The target is a bacterial transposase, or possibly one domain of it. The site is a mostly helical surface that mixes aromatic and aliphatic side chains with charged ones, joined by a loop and the C-terminal tail. The binder is an antibody Fv.

Target sequence: MLEPFIEQKSRQLIYYLSRFLRGRLPYRELHLFVWDTLEEWSHFRVRSWRPETLREQVFWHLLYQIEYWSEPELKQNLKVRRELRYCLRFLHGYGQIPSYCVGVRP

Starting Fv: VH: QVQLVQSGAEVKKPGASVKVSCKASGYDFEYYYIHWVRQAPGQGLEWMGWIYPYTGKTNYAQKVQGRVTMTADTSTSTAYMDLRSLRSDDTAVYYCARAKLLQYKLVWGQGTTVTVSS VL: DIVMTQTPLSLSVTPGQPASISCKSSQSLPPPQSEASFYWYLQKPGQPPQLLIYEASNRASGVPDRFSGSGSGTDFTLKISRVEAEDVGIYYCMQAENLLVTFGQGTKVEIK

Numbering runs sequentially along each chain and follows no antibody scheme. At the start, the heavy chain covers the target's helices around Arg28, His31, Trp35, Leu38 and Glu67, while the light chain reaches Ser42, Trp49, Val104 and Arg105. All structures here are computed, and each change in binding reflects how a prediction rates that variant's interface, with nothing measured. Each mutant is built on the baseline, meaning the best design so far, and compared with it.

## Mutant 1: heavy-chain 101

Heavy-chain Leu101Glu is strongly disfavored by the calculation. This CDR-H3 leucine lies against the target's His31, Trp35, Leu38 and Glu67. The mutant cannot be placed reliably, so its contacts are unknown, but burying a carboxylate among hydrophobic groups and beside another glutamate is probably costly.

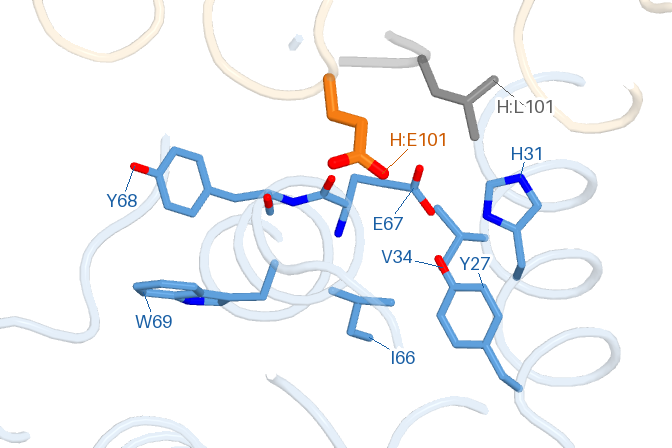
Heavy-chain Leu101Glu overlaid on the baseline pose near target His31, Val34 and Glu67, with the old side chain gray, the new one orange and target residues blue. Only one of the repeated predictions is pictured each time, with dashes for its possible hydrogen bonds; some don't hold up in repeat predictions, and the text doesn't count them.

## Mutant 2: heavy-chain 30, light-chain 98

For heavy-chain Glu30Ile + light-chain Asn98Glu, the predicted effect is strongly negative. Glu30 in CDR-H1 forms a salt bridge with target Arg28, which isoleucine cannot make. Asn98 in CDR-L3 only grazes target Trp41 and Ser42. Losing the ion pair is a plausible cause, but no dependable structure emerges, and the new light-chain charge could also contribute.

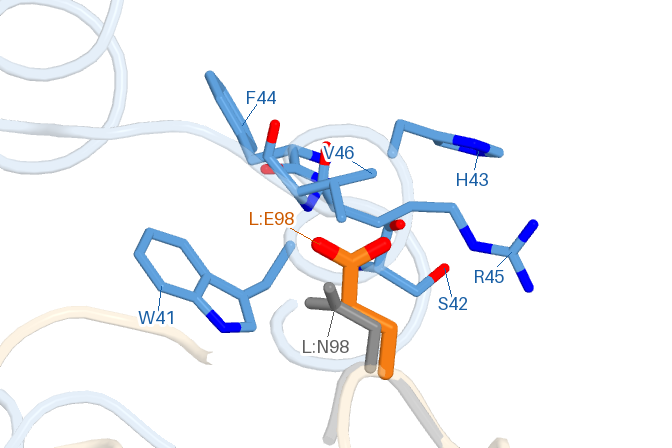
Light-chain Asn98Glu overlaid on the baseline pose, with target Trp41, Ser42 and Arg45.

## Mutant 3: heavy-chain 52

Heavy-chain Tyr52Trp is predicted to destabilize the complex. The CDR-H2 tyrosine hydrogen-bonds to target His31 and rests against Trp35. Tryptophan keeps an aromatic surface but is bulkier and lacks the hydroxyl. Its placement is uncertain, though the result suggests that aromatic character alone is not enough here.

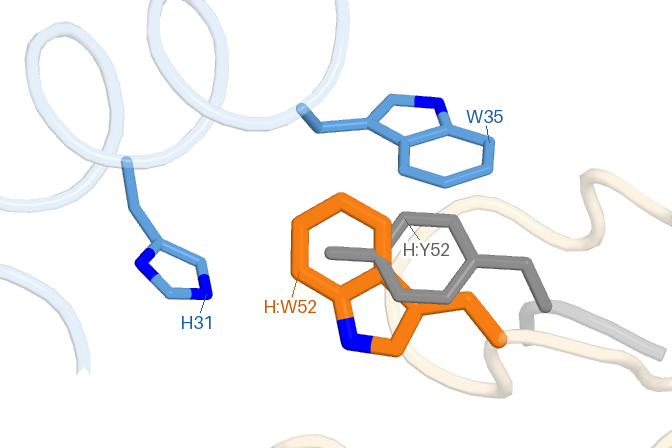
Heavy-chain Tyr52Trp beside target His31 and Trp35.

## Mutant 4: CDR-H1, H2 and L1

The calculation disfavors heavy-chain Tyr31Thr + Tyr52Phe with light-chain Leu29Val + Pro32Ala. In the baseline, Tyr31 contacts target Tyr27, Arg28 and His31 and hydrogen-bonds to Arg28, while light-chain Leu29 and Pro32 meet target Trp49 and Val104, respectively. Every mutation trims something, including the Tyr52 hydroxyl. Lost contact may add up, but without a trustworthy model no single position can be blamed.

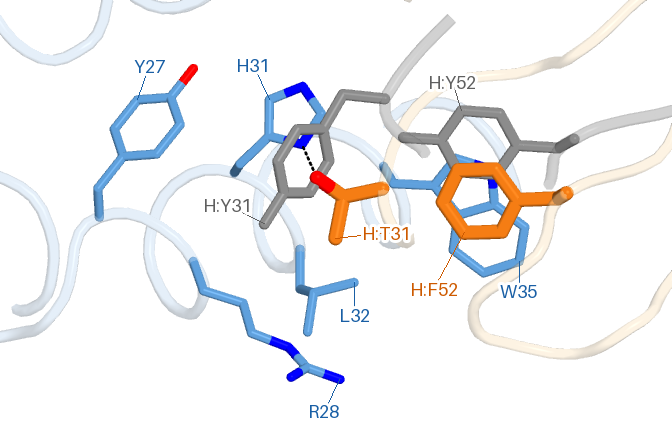
Heavy-chain Tyr31Thr + Tyr52Phe with target Tyr27, Arg28, His31 and Trp35.

## Mutant 5: heavy-chain 31

Heavy-chain Tyr31Asn on its own has a negative predicted effect. Asparagine can still form hydrogen bonds, but it is probably too small to span target Tyr27, Arg28 and His31 as the ring does. The new contacts are unresolved, yet this single mutation shows that the position matters to the prediction.

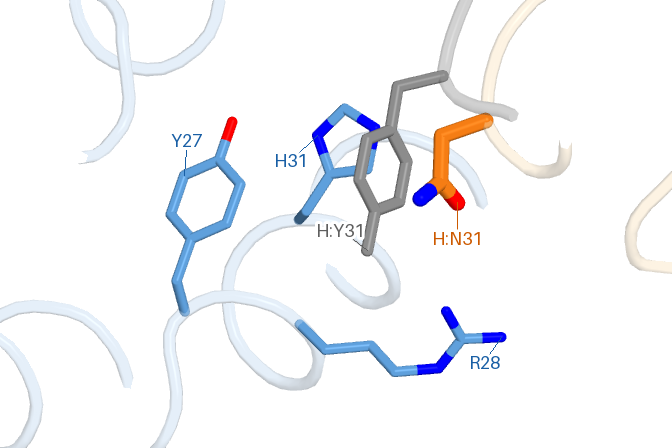
Heavy-chain Tyr31Asn with target Tyr27, Arg28 and His31.

## Mutant 6: light-chain 33 and 98

Light-chain Gln33Thr + Asn98Gly is disfavored by the calculation. Gln33 in CDR-L1 lies along target Arg105, whereas Asn98 makes only marginal contact. A short, branched threonine may fit poorly, or glycine may loosen CDR-L3. The modelled complex is too uncertain to distinguish these possibilities.

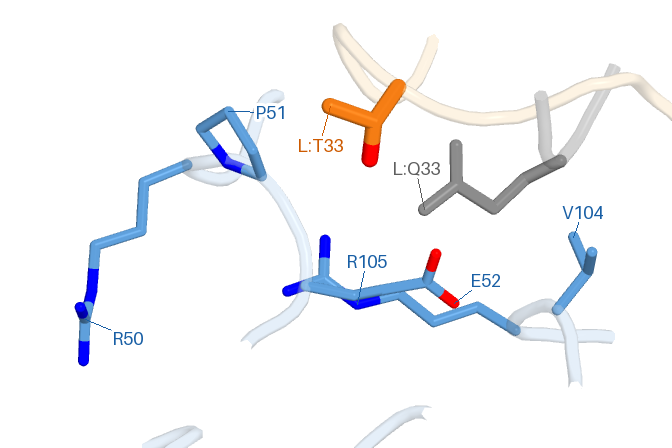
Light-chain Gln33Thr overlaid on the baseline pose, with target Glu52, Val104 and Arg105.

## Mutant 7: heavy-chain 100, light-chain 32

Heavy-chain Lys100Ile + light-chain Pro32His is predicted to destabilize the complex severely. Lys100 in CDR-H3 hydrogen-bonds to the backbone of target Glu67 and Tyr68, which an isoleucine side chain cannot do. Histidine replaces a compact, rigid proline against target Val104. Either change could be responsible, and the mutant has no well-defined binding geometry.

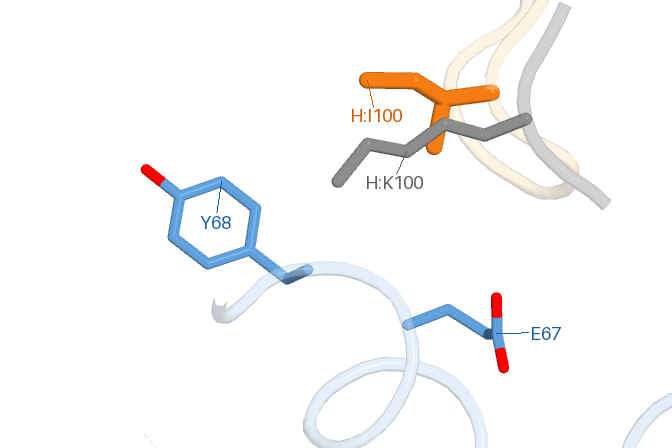
Heavy-chain Lys100Ile overlaid on the baseline pose, with target Glu67 and Tyr68.

## Mutant 8: CDR-H1, H2, L1 and L3

Combining heavy-chain Tyr31Gln + Tyr54Glu with light-chain Pro32Tyr + Leu100Asp gives a large negative predicted effect. Two rings that contact target Arg28 disappear, including Tyr54, which also covers target Leu32. A bulky ring replaces the proline at target Val104, and light-chain Leu100, which has no consistent target contact, becomes charged. No reliable arrangement results, and lost hydrophobic packing is only one possible reason.

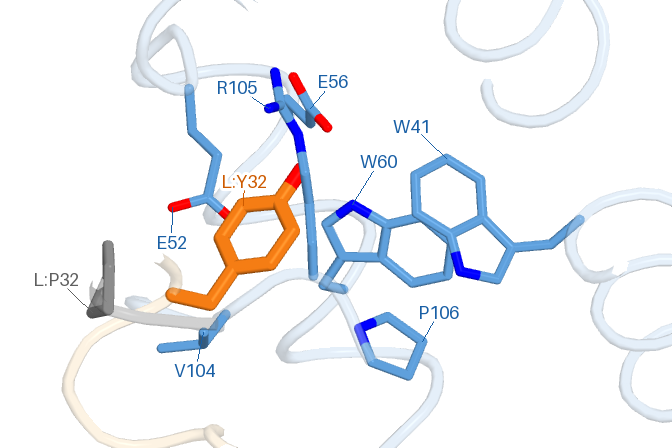
Light-chain Pro32Tyr overlaid on the baseline pose, with target Trp41, Val104, Arg105 and Pro106.

## Mutant 9: heavy-chain 52

With heavy-chain Tyr52Leu, the predicted effect is negative. Leucine is hydrophobic, but it offers neither a flat ring for target Trp35 nor a hydroxyl for His31. Its contacts cannot be assigned. Taken with the tryptophan result, this suggests a position suited to tyrosine's particular shape.

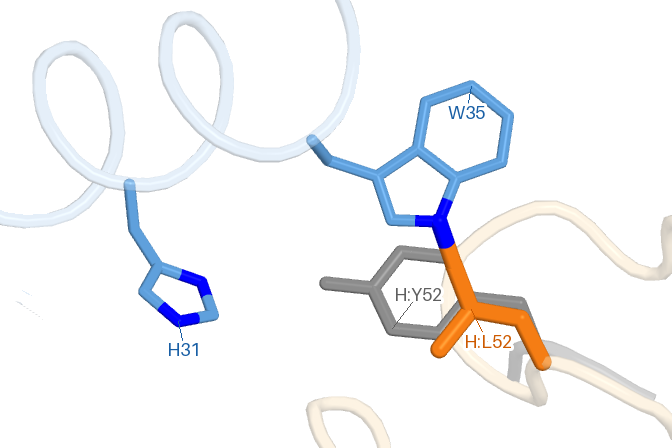
Heavy-chain Tyr52Leu beside target His31 and Trp35.

## Mutant 10: position 33 in both chains

The calculation disfavors heavy-chain Tyr33Phe + light-chain Gln33Thr. The CDR-H1 tyrosine only brushes target Trp35, while the glutamine contacts target Arg105. Threonine has now appeared in two disfavored pairs, which makes it a suspect, but neither pair isolates it or yields a dependable structure.

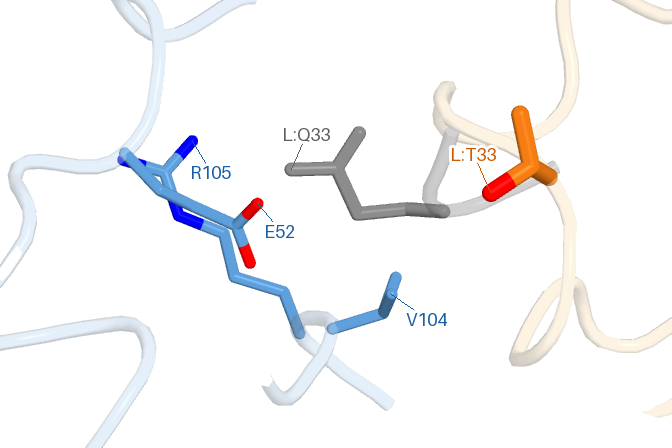
Light-chain Gln33Thr overlaid on the baseline pose near target Glu52, Val104 and Arg105.

## Mutant 11: heavy-chain 54, light-chain 29

Heavy-chain Tyr54Leu + light-chain Leu29Trp is predicted to stabilize the complex substantially. Leu54 keeps the contact with target Leu32 and gives up the one with Arg28. Trp29 lies against target Val46 and Arg47, whereas the leucine met Trp49. Nearby, light-chain Gln33 gains a hydrogen bond to the backbone of target Pro106.

A better aliphatic match at Leu32 or a resettled CDR-L1 could explain the gain, and the pair does not separate them. Both mutations enter the baseline.

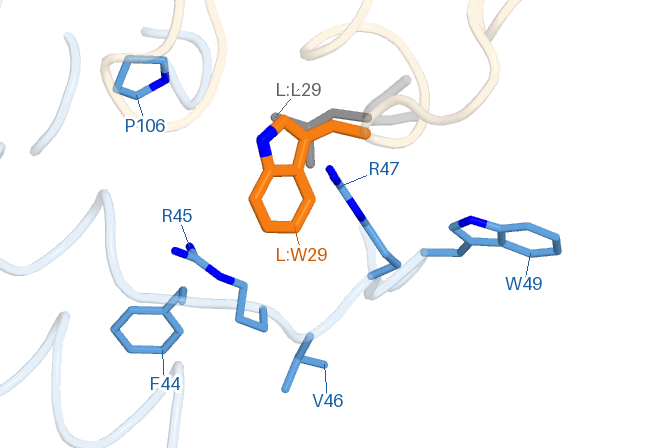
Light-chain Leu29Trp with target Val46, Arg47, Trp49 and Pro106.

## Mutant 12: CDR-H1, H3, L1 and L3

Heavy-chain Tyr31Phe + Leu101Trp with light-chain Pro32Val + Asn98Ala is strongly disfavored by the calculation. Leu101 sits among target His31, Trp35, Leu38 and Glu67, where an indole may be too large. However, the other mutations alter residues that touch target Arg28, Val104 and Ser42, and the mutant's placement is too doubtful to confirm crowding.

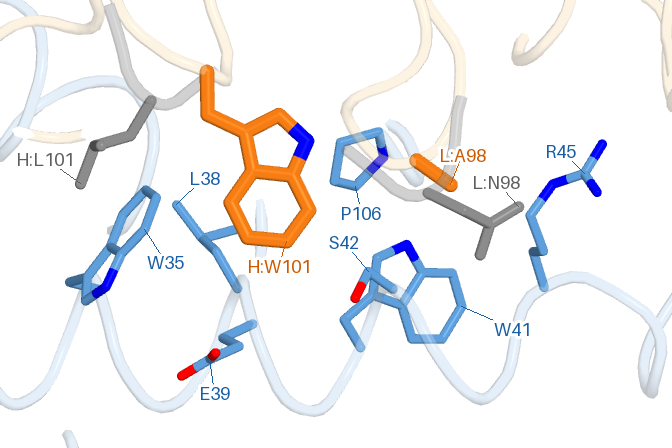
Heavy-chain Leu101Trp + light-chain Asn98Ala with target Trp35, Leu38, Trp41 and Ser42.

## Mutant 13: CDR-H1, H2, H3 and L1

The predicted effect of heavy-chain Tyr33Phe + Leu54Asp + Leu101His with light-chain Trp29Gln is strongly negative. In this baseline Tyr33 hydrogen-bonds to target Trp35, and phenylalanine lacks the hydroxyl. The other three mutations put polar groups where hydrophobic ones meet target Leu32, Leu38 and Val46. That probably weakens packing, although there is no reliable structure to check.

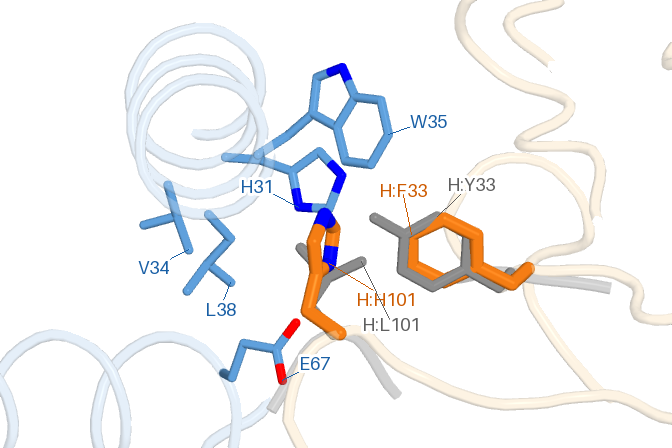
Heavy-chain Leu101His + Tyr33Phe with target His31, Trp35, Leu38 and Glu67.

## Mutant 14: heavy-chain 33

Heavy-chain Tyr33Leu is favored by the calculation. It trades a hydrogen bond to target Trp35 for nonpolar contact with the same residue. Heavy-chain Trp50 and light-chain Leu99 also come against Trp35, and the heavy-chain Leu102 backbone gains a hydrogen bond to target Glu67. In exchange, heavy-chain Thr55 leaves Trp35 and light-chain Gln33 loses its bond to target Pro106.

This gain belongs to one mutation. The smaller side chain may let its neighbors close around the target's indole. Leu33 is carried forward.

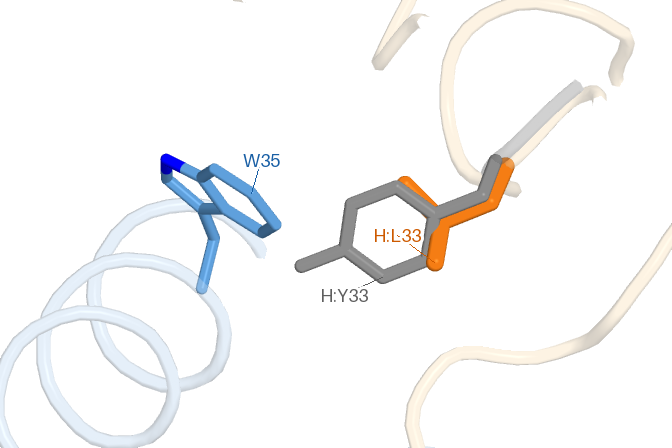
Heavy-chain Tyr33Leu beside target Trp35.

## Mutant 15: CDR-H1, H2, H3 and L1

Heavy-chain Tyr32Lys + Lys57Ser + Lys100Tyr with light-chain Trp29Leu has a positive predicted effect. Lys32 keeps the contact with target Glu67 and adds a hydrogen bond to its backbone. Tyr100 lies against target Glu67 and Tyr68, giving up the lysine's bond to the Tyr68 backbone. Ser57 still touches target Trp35 but loses the salt bridge to Glu39, and the restored light-chain Leu29 leaves target Val46 and only skims Pro106.

Elsewhere in the heavy chain, Asp28 gains a hydrogen bond to target Tyr27, Thr55 returns to Trp35, and Leu54 picks up His31 as Leu101 loses it. The lysine and tyrosine swap may suit the Glu67 region, but no mutation is isolated. All four join the baseline.

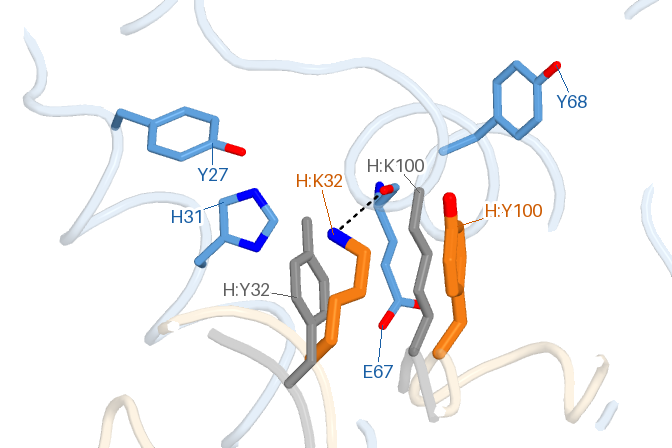
Heavy-chain Lys100Tyr + Tyr32Lys with target Tyr27, His31, Glu67 and Tyr68.

## Mutant 16: heavy-chain 52 and 54

Heavy-chain Tyr52Met + Leu54Tyr is predicted to destabilize the complex. Met52 still meets target Trp35, and Tyr54 keeps target Arg28 and Leu32 but loses His31. Heavy-chain Thr55 and Ser57 both come away from Trp35. There are gains too, including a salt bridge from heavy-chain Lys32 to target Glu67, so the contacts only partly explain the result. A poorer CDR-H2 fit would agree with the earlier mutants at both positions.

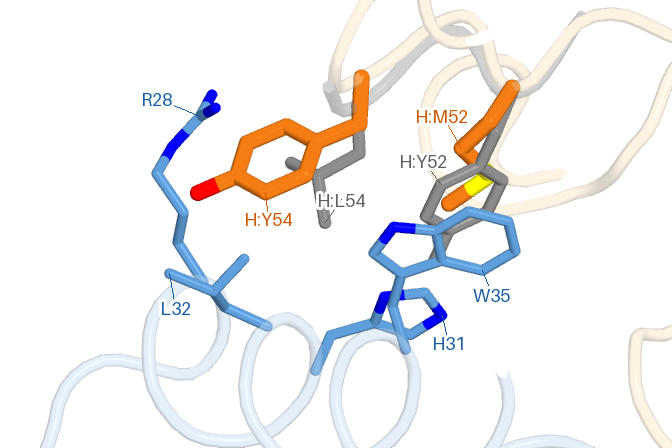
Heavy-chain Leu54Tyr + Tyr52Met with target Arg28, His31, Leu32 and Trp35.

## Mutant 17: light-chain 33

For light-chain Gln33Ala, the predicted effect is essentially neutral. Glutamine contacts target Trp49 and Arg105 and again hydrogen-bonds to the Pro106 backbone, whereas alanine hardly reaches Arg105 and Pro106. Those interactions apparently add little in this baseline, so lost glutamine contacts may not explain the earlier threonine pairs either. The baseline keeps Gln33.

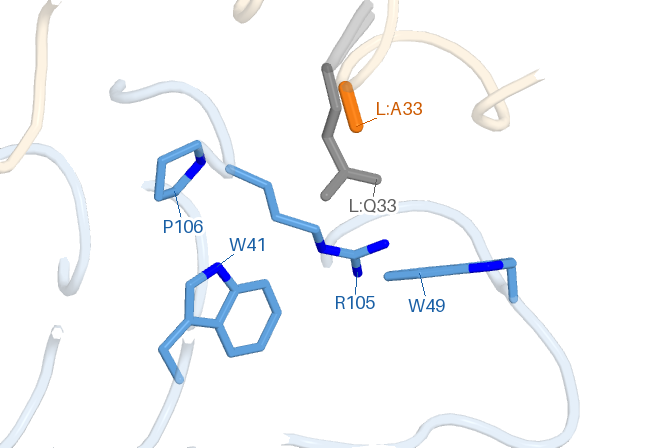
Light-chain Gln33Ala with target Trp41, Trp49, Arg105 and Pro106.

## The resulting design and what the target wants

The best design is mutant 15, which the calculation strongly favors over the start and models with a well-defined interface. It carries heavy-chain Tyr32Lys + Tyr33Leu + Tyr54Leu + Lys57Ser + Lys100Tyr, and its light chain is back to the starting sequence.

Final Fv: VH: QVQLVQSGAEVKKPGASVKVSCKASGYDFEYKLIHWVRQAPGQGLEWMGWIYPLTGSTNYAQKVQGRVTMTADTSTSTAYMDLRSLRSDDTAVYYCARAYLLQYKLVWGQGTTVTVSS VL: DIVMTQTPLSLSVTPGQPASISCKSSQSLPPPQSEASFYWYLQKPGQPPQLLIYEASNRASGVPDRFSGSGSGTDFTLKISRVEAEDVGIYYCMQAENLLVTFGQGTKVEIK

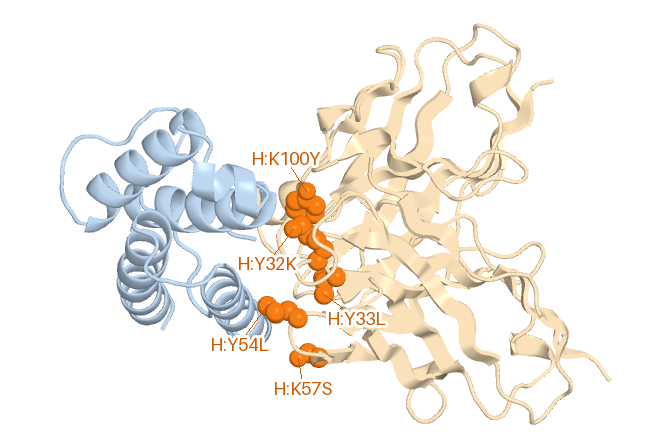
The final complex, with the target pale blue, the binder pale orange and side chains that differ from the start as orange spheres.

The predictions favor a closely fitted hydrophobic center. Target Trp35 is surrounded by heavy-chain Trp50, Tyr52, Thr55, Ser57 and Leu101 and light-chain Leu99, while heavy-chain Leu102 reaches target Leu38, Leu63, Tyr64 and Pro106. Single heavy-chain mutations give the firmest guidance: tyrosine at 31 and 52, leucine over tyrosine at 33, and leucine over glutamate at 101.

Combined mutations give softer support for leucine at heavy-chain 54 against target Leu32, glutamate at heavy-chain 30 opposite target Arg28, and heavy-chain Lys32 with Tyr100 at target Glu67 and Tyr68. In the light chain, Trp29 is not essential and position 33 tolerates alanine, while every combination that replaces Pro32 or Asn98 is disfavored.

The predictions argue against a negative charge at heavy-chain 101, and less directly against bulky rings there or acidic residues at heavy-chain 54. They also discourage replacing heavy-chain Tyr31 or Tyr52, since none of the substitutes tried appears in a favored mutant.